Tuning a nanobody against a HEAT repeat protein

The target is a HEAT repeat domain-containing protein from an Acidobacteriota bacterium: MVCCSGKQKLGRSQRPLLLWGIDNPRAVPLIVNFHSHPSPEVRFDVAFALGCFPNETLSVATLLHLMQDTDEEIRDWATFGLGVLGNNDSPEIRDALVRRISDSDEDVREEAMVGLGKRKDRRVLSVLLAALEQPTVTDRVIEGAYMMLDMQNEREGWKGADYAAALRERFSL

The starting nanobody, numbered sequentially rather than by an antibody scheme, is: QVQLQESGGGLVQAGGSLRLSCAASGSSISTDYAGWYRQAPGKQREFVAISRRKTIRYAGSVKGRFTISRDNAKNTVYLQMNSLEPEDTAVYYCNVLRLAEGYWGQGTQVTVSA

Modelled complex:
């Protein structure tokens, strides 16, 4: 479920739908009670639901915990919710993202790269460059790159190597 | 920016099938968060299905009957709805999230008659 504020791209005035499915932040204290449930399906639902309220203090604390879950899908969604959907920036959040750039799961690693790119954290640079220089480069890695470069979107015609070159120039590598 | 164009809604008899489409333009959505939501009259909008990377999840009420899928070449997300029931009557919304910004379609009406 995506519960972030929506934009109507067709220009018609519609109420922004900030809270789809779980539409009241007063639910957050109840949701977090299940963060250690033995069922990974329940813990996934916690991570997913808290992504709808990624800036609430309890959401941040709980998502930081779930970023270390044994289940990689839960770590992926927690990293996405806190690192990408959320706007909070702190040494604790950055350090948690840095720990995830070496995660065993590729999706978790890539979400952490986007989260660090969003925050312009130079610690992502070596892993990001290595990923950009591979024969195939995912769209998520490209997003990490252009966010780290403070660009609004991908650049037409650019490939991973172009982003790598730009990063090396920008950060004197 | 992402722009969404929904299609495929309509009137169908119970037991029938429909396929909804949500064509995106402006940016690739191959690894982006995409989902389907619905709102019946007098009810809160509810989650139907999501697709993001390797994650595919469904609401319990539609599991086994509905299938979300993607065609990355067409930058389009689909919702295949089989074995439709009158309780599936709702406005269905496509939702895409890219770079923490949410984009919604206008919604498409699905009406399932007894």
């Amino acid at each position: 479920m995506v519960c972030c504020s929506g934009k109507q791209k067709l220009g018609r005035s519609q109420r922004p739908l900030l809270l789809w499915g779980i539409d009241n932040p007063r639910a957050v204290p109840l949701i977090v009670n299940f963060h250690s449930h033995p069922s990974p399906e329940v813990r996934f639902d916690v991570a997913f639901a808290l992504g709808c309220f990624p800036n609430e203090t309890l959401s941040v604390a709980t998502l930081l915990h779930l970023m270390q879950d044994t289940d990689e899908e839960i770590r992926d969604w927690a990293t996405f919710g806190l690192g990408v959907l959320g706007n909070n920036d702190s040494p604790e959040i950055r350090d948690a993202l840095v720990r995830r750039i070496s995660d065993s799961d590729e999706d978790v690693r890539e979400e952490a790269m986007v989260g660090l790119g969003k925050r312009k954290d130079r610690r992502v640079l070596s892993v990001l460059l290595a990923a950009l220089e591979q024969p195939t480069v995912t769209d998520r890695v490209i997003e990490g790159a252009y966010m780290m470069l403070d660009m609004q979107n991908e650049r037409e015609g650019w490939k991973g190597a172009d982003y790598a070159a730009a990063l090396r120039e920008r950060f004197s590598l | 920016q992402v722009q969404l164009q929904e299609s495929g809604g309509g009137l169908v008899q119970a037991g029938g099938s429909l396929r909804l489409s949500c064509a995106a333009s402006g940016s690739s959505i191959s690894t982006d968060y995409a989902g389907w939501y619905r709102q019946a009259p007098g009810k809160q909008r509810e989650f139907v299905a999501i697709s993001r990377r390797k994650t595919i999840r469904y609401a319990g009420s539609v599991k086994g009957r509905f299938t979300i899928s993607r065609d990355n070449a067409k930058n389009t997300v689909y919702l295949q709805m089989n074995s439709l029931e009158p309780e599936d009557t709702a406005v269905y919304y496509c939702n895409v999230l890219r770079l923490a910004e949410g984009y919604w379609g206008q919604g498409t009406q699905v009406t399932v008659s007894a």

All structures and binding outcomes here are computer predictions, not measurements.

What does D32N/R52N/T55K/R98V do to the starting nanobody, our first reference? Computed binding goes down sharply. Binder D32 gives up a salt bridge with target R140, R52 its bridges with target D76 and E111, and R98 its bridge with target E143. The new K55 only grazes target D76. Losing so much charge pairing probably hurts on this acidic surface, though no single edit can be blamed.

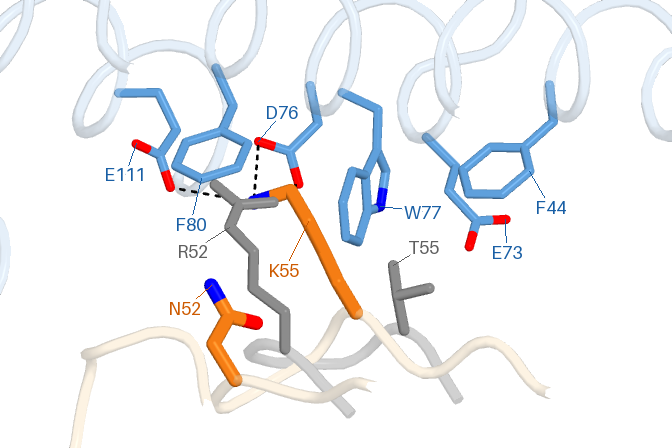
T55K/R52N near target F44, D76 and E111, with old side chains gray, new ones orange and target residues blue. The close-ups each come from a single predicted structure, whose polar contacts are dashed; the text counts only contacts that most of the models share.

How does Y33L/R52T/R57S/R98K fare? Predicted binding is far weaker, and the variant cannot be placed reliably on the target. In the reference, binder Y33 rests against target W77 and F80, while the three arginines pair with target E73, D76, E111 and E143. The shorter replacements may fail to reach these partners. The starting design remains the reference.

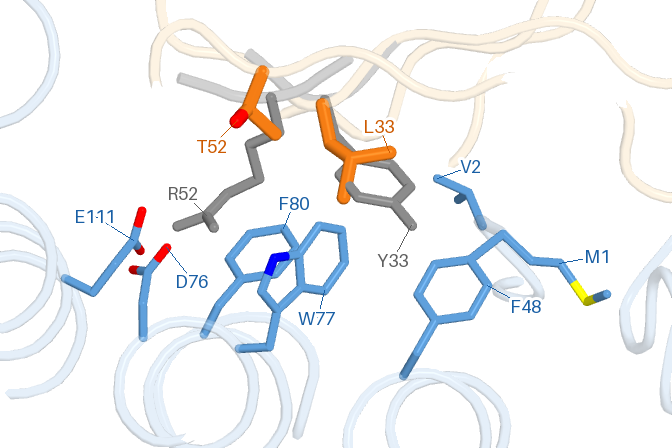
Y33L/R52T laid onto the reference pose, beside target D76, W77, F80 and E111.

What about S30D/A100V? Computed binding is essentially unchanged, and neither edit is kept. Binder D30 puts a negative charge near target D139, while position 100 trades contact with target L85 for V84. The binder shifts and its R98 loses the salt bridge with target E143. The contacts do not explain why these apparent drawbacks cost so little.

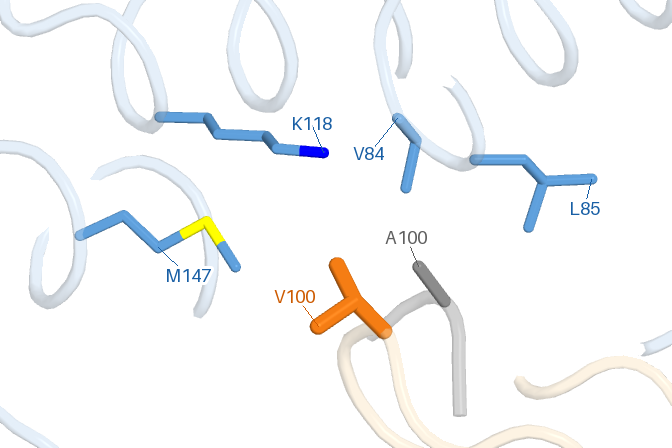
A100V among target V84, L85, K118 and M147.

What follows from R53E/E101Y? Computed binding goes down steeply, with no dependable pose, so both edits are dropped. In the reference, binder R53 forms salt bridges with target D107 and E110, whereas E101 has no lasting partner. Repulsion between the new glutamate and that acidic patch is the likelier cause, although the edits are not tested separately.

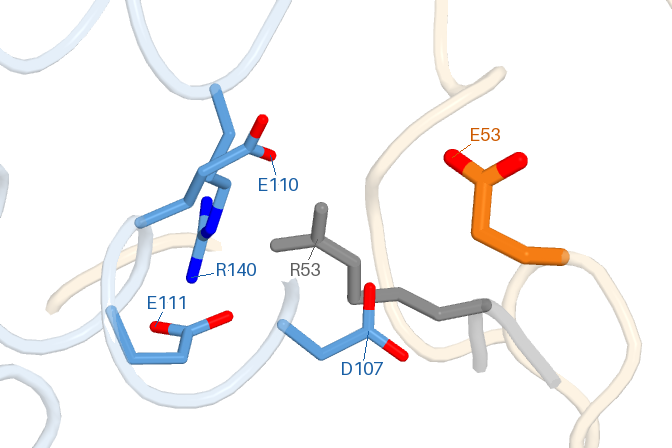
R53E superimposed on the reference pose, near target D107, E110 and E111.

How does R98K/L99F compare? Predicted binding is stronger, and this variant becomes the reference. Binder L99 lies against target E143, Y146 and M147; F99 keeps the first two, reaches target E154 and hydrogen-bonds to E143 through its backbone. Binder K98 only brushes that glutamate, where arginine makes a salt bridge. The broader aromatic ring may fit this site better, but the credit belongs to the pair.

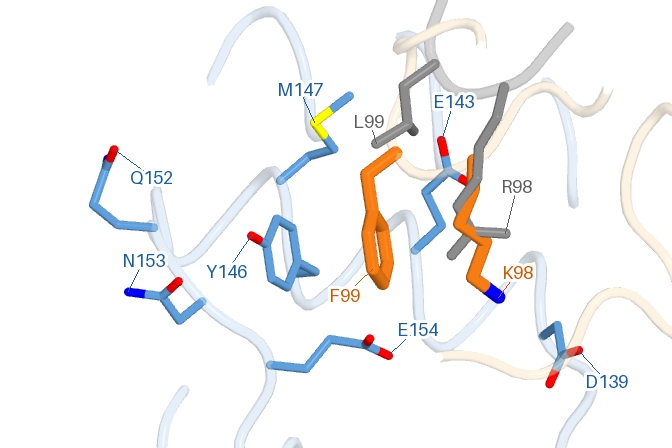
R98K/L99F beside target E143, Y146, M147 and E154.

What happens on adding S27R/S30N/R57F/A100Q? Computed binding goes down, and the reference stands. Binder R27 turns a hydrogen bond with target E154 into a salt bridge, but N30 loses a hydrogen bond to target D139. Binder F57 spreads over target F44, D45 and F48 while surrendering bridges to E41 and E73. Position 100 swaps its backbone bond to target E143 for a bond to the backbone of target V84. The lost polar contacts may outweigh the gains.

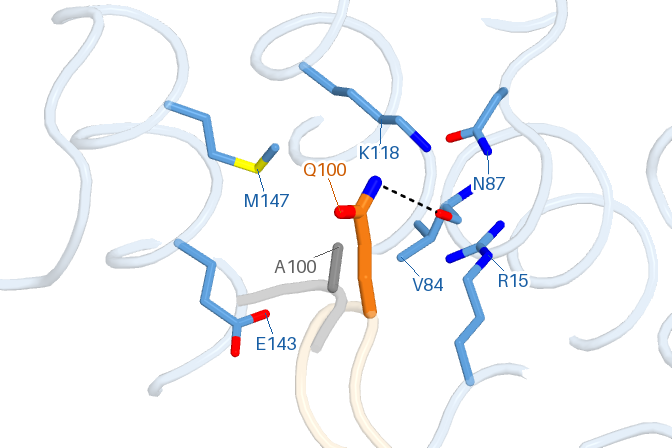
A100Q near target V84, K118 and E143.

Where does S27D/T31K/Y58F/N95L lead? Predicted binding is weaker, so these edits are discarded. Binder S27 hydrogen-bonds to target E154, but D27 holds no stable contact, plausibly because the two acids repel. Binder K31 and F58 find no lasting partners, and L95 only skims target L17. As the binder moves, its Y33 also leaves target F80.

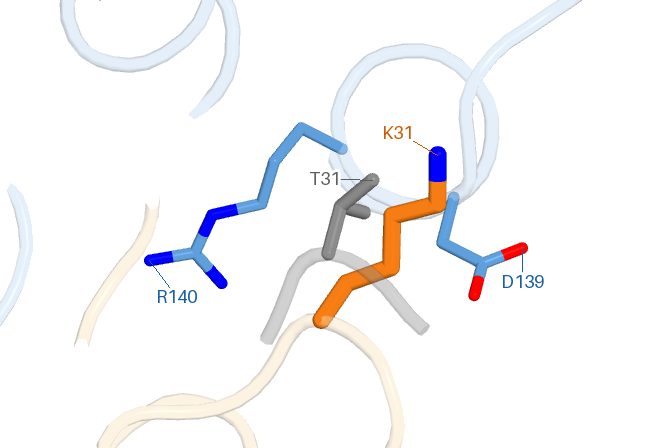
T31K beside target D139 and R140.

What is the effect of R53H/L97I? Computed binding goes up, making this the new reference. Binder R53 bridges target D107, E110 and E111, but also sits near the positive target R140. The smaller, mostly neutral H53 stays against target D107 and hydrogen-bonds to D76. Binder I97 keeps target F80 and adds L85. Relief of repulsion, better hydrophobic packing or both could account for the gain.

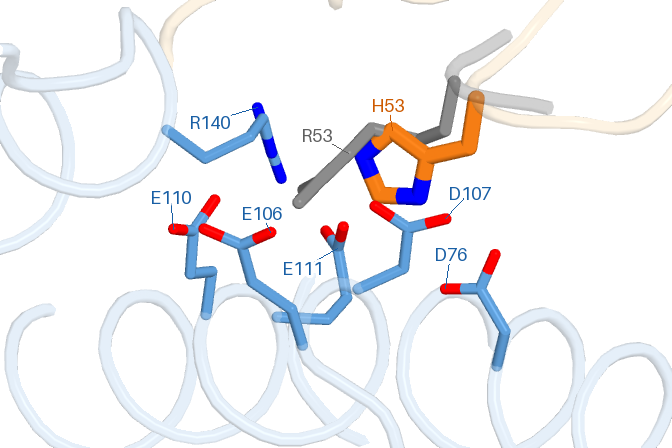
R53H among target D76, D107, E110, E111 and R140.

How does the reference respond to T31Q/R52H? Predicted binding is weaker, and the pair is not adopted. Where threonine makes only glancing contact, binder Q31 lies along target T138 and D139 and bonds to the latter's backbone. Binder H52 still meets target W77 and F80, but a hydrogen bond to target E111 replaces the salt bridges with D76 and E111. Binder S28 and S30 also lose their bonds to target D139, which may add to the cost.

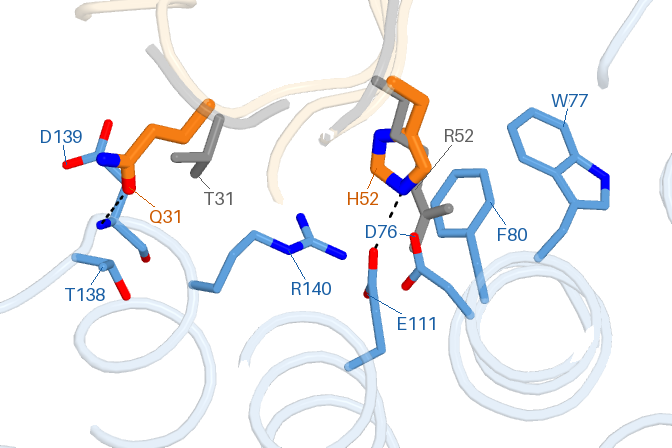
T31Q/R52H with target W77, F80, E111, T138 and D139.

What comes of R52L/H53Y/K98H/F99S? Computed binding goes down a long way, leaving no trustworthy pose and the same reference. There, binder R52 bridges target D76 and E111, H53 bonds to target D76, K98 now bridges target E143, and F99 lies against target Y146. Leucine cannot pair with acids and serine offers little surface for packing, so both CDR2 and CDR3 may lose their hold.

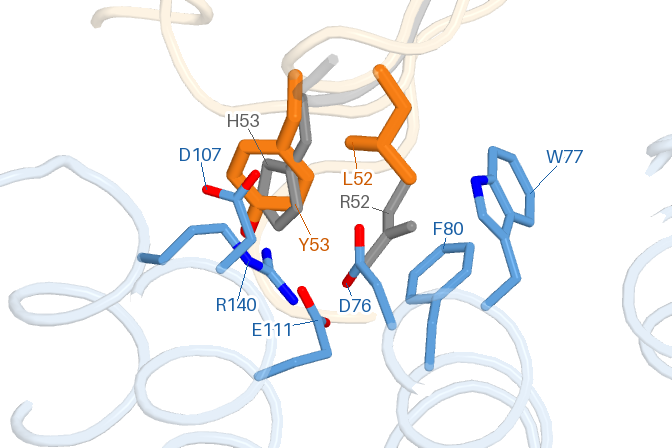
R52L/H53Y overlaid on the reference pose, near target D76, W77, D107 and E111.

What does R57E/K98G bring? Predicted binding is weaker, and neither edit is retained. Binder R57 rests on target F44 and pairs with D45, whereas E57 pairs with target R15 instead. Glycine at binder position 98 removes the side chain that lies against target E143 and bridges to it. The new charge pair apparently cannot cover these losses.

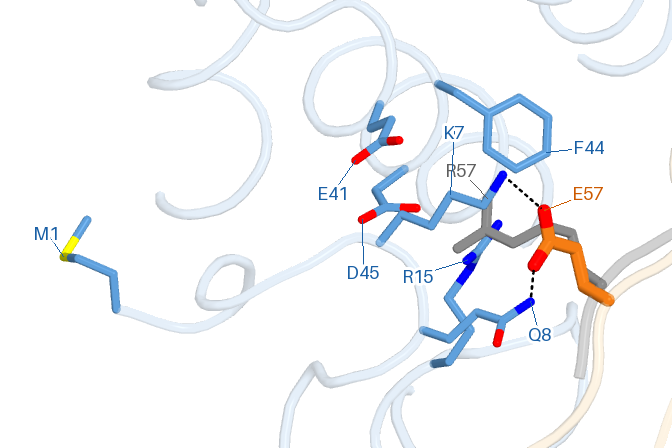
R57E near target R15, F44 and D45.

And what of T31Q/Y33S/R52H/R57V? Computed binding goes up, and this variant takes over as the reference. Binder Q31 again engages target T138 and D139, while S33 keeps target F80 but leaves W77. Binder H52 touches both rings and hydrogen-bonds to target D76, and V57 covers target F44 and F48 in place of bridging to D45. Since T31Q/R52H alone lowers computed binding, Y33S/R57V makes the difference here, perhaps because smaller side chains let the binder settle against the aromatic patch.

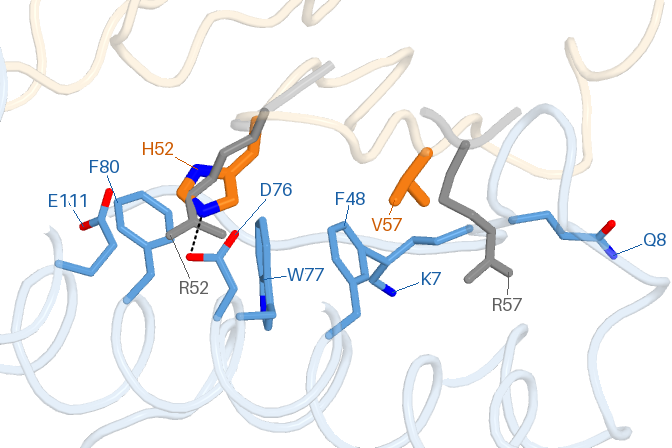
R52H/R57V with target F48, D76, W77 and F80.

How does S28T/K98E turn out? Predicted binding is much weaker, so the reference holds. Binder T28 loses serine's hydrogen bond to target D139. Binder E98 loses lysine's packing and salt bridge with target E143 and ends up near another acid, target E154. Charge repulsion is a plausible cause, though both edits may contribute.

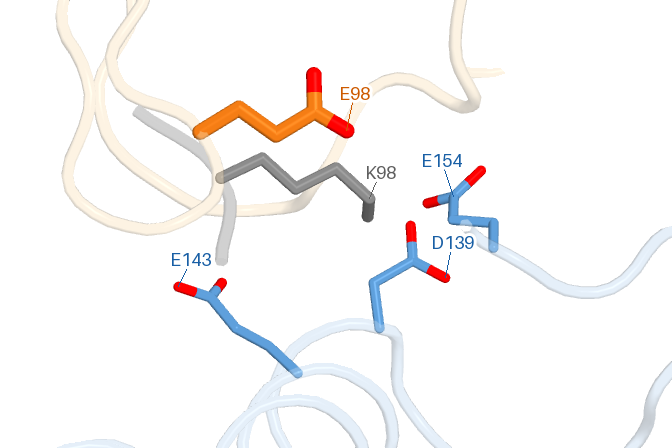
K98E beside target D139, E143 and E154.

What changes with S27T/I50K/V57W/Y58I? Computed binding goes down heavily, and the edits are set aside. Binder T27 loses the hydrogen bond to target E154, while position 58 still has no regular partner. Binder K50 touches target F48 and W77 as isoleucine does, but brings a charge to those rings, and the bulky W57 extends to target W77. Burying that charge or crowding the patch may explain why the binder shifts and its H52 releases target D76.

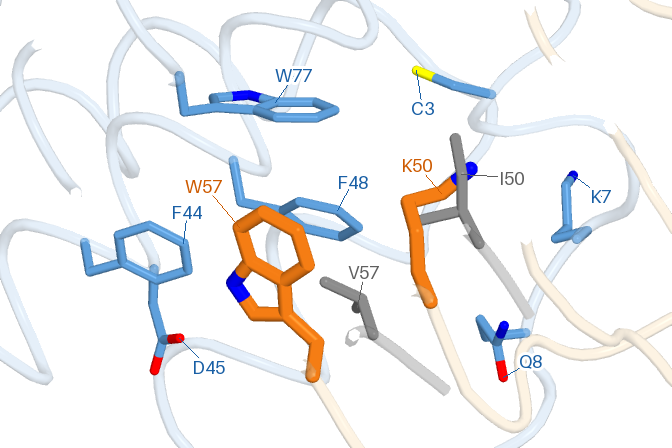
I50K/V57W against target F44, F48 and W77.

What results from Q31G/H53S? Predicted binding stays about level, and the reference is unchanged. Binder G31 exchanges contacts with target T138 and D139 for a backbone hydrogen bond to target R140. Binder S53 still bonds to target D76 and touches D107, while binder H52 picks up the bond to target E111. These exchanges may roughly cancel.

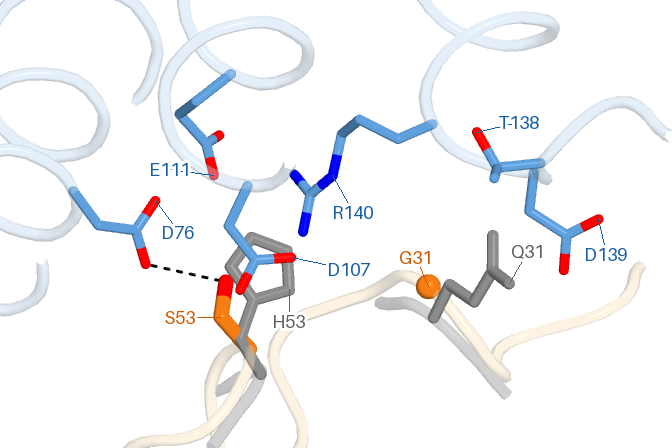
Q31G/H53S near target D76, D107, D139 and R140.

The best design overall carries T31Q/Y33S/R52H/R53H/R57V/L97I/R98K/L99F, with a confidently modelled interface and far stronger predicted binding than the start: QVQLQESGGGLVQAGGSLRLSCAASGSSISQDSAGWYRQAPGKQREFVAISHHKTIVYAGSVKGRFTISRDNAKNTVYLQMNSLEPEDTAVYYCNVIKFAEGYWGQGTQVTVSA

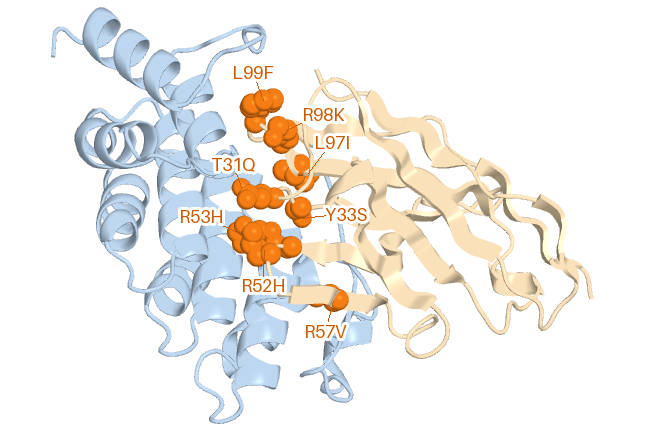
The final complex, with the target pale blue, the binder pale orange and side chains that differ from the start as orange spheres.

The predictions favor a binder that covers this target's hydrophobic patch with compact, uncharged side chains. Binder I50 and V57 cover target F44, F48 and W77, assisted by framework F47, while binder S33 and I97 meet target F80. An aromatic ring at binder position 99 appears to suit the site beside target Y146.

Around the target's acids, they favor hydrogen-bond donors and selected positive charges. Binder S27, S28 and Q31 serve target E154 and D139, while H52 and H53 face target D76 and E111. Histidine at 52 pays off in the company of Y33S/R57V, and serine at 53 is tolerated alongside Q31G. Binder K54 pairs with target D105 and D107, K98 with target E143, and the acidic D32 with target R140.

The predictions argue against acids at binder positions 27, 53, 57 and 98, against lysine at 50 combined with tryptophan at 57, and against stripping several polar contacts at once. Because every variant combines edits, these preferences are firmer for the combinations than for any one residue.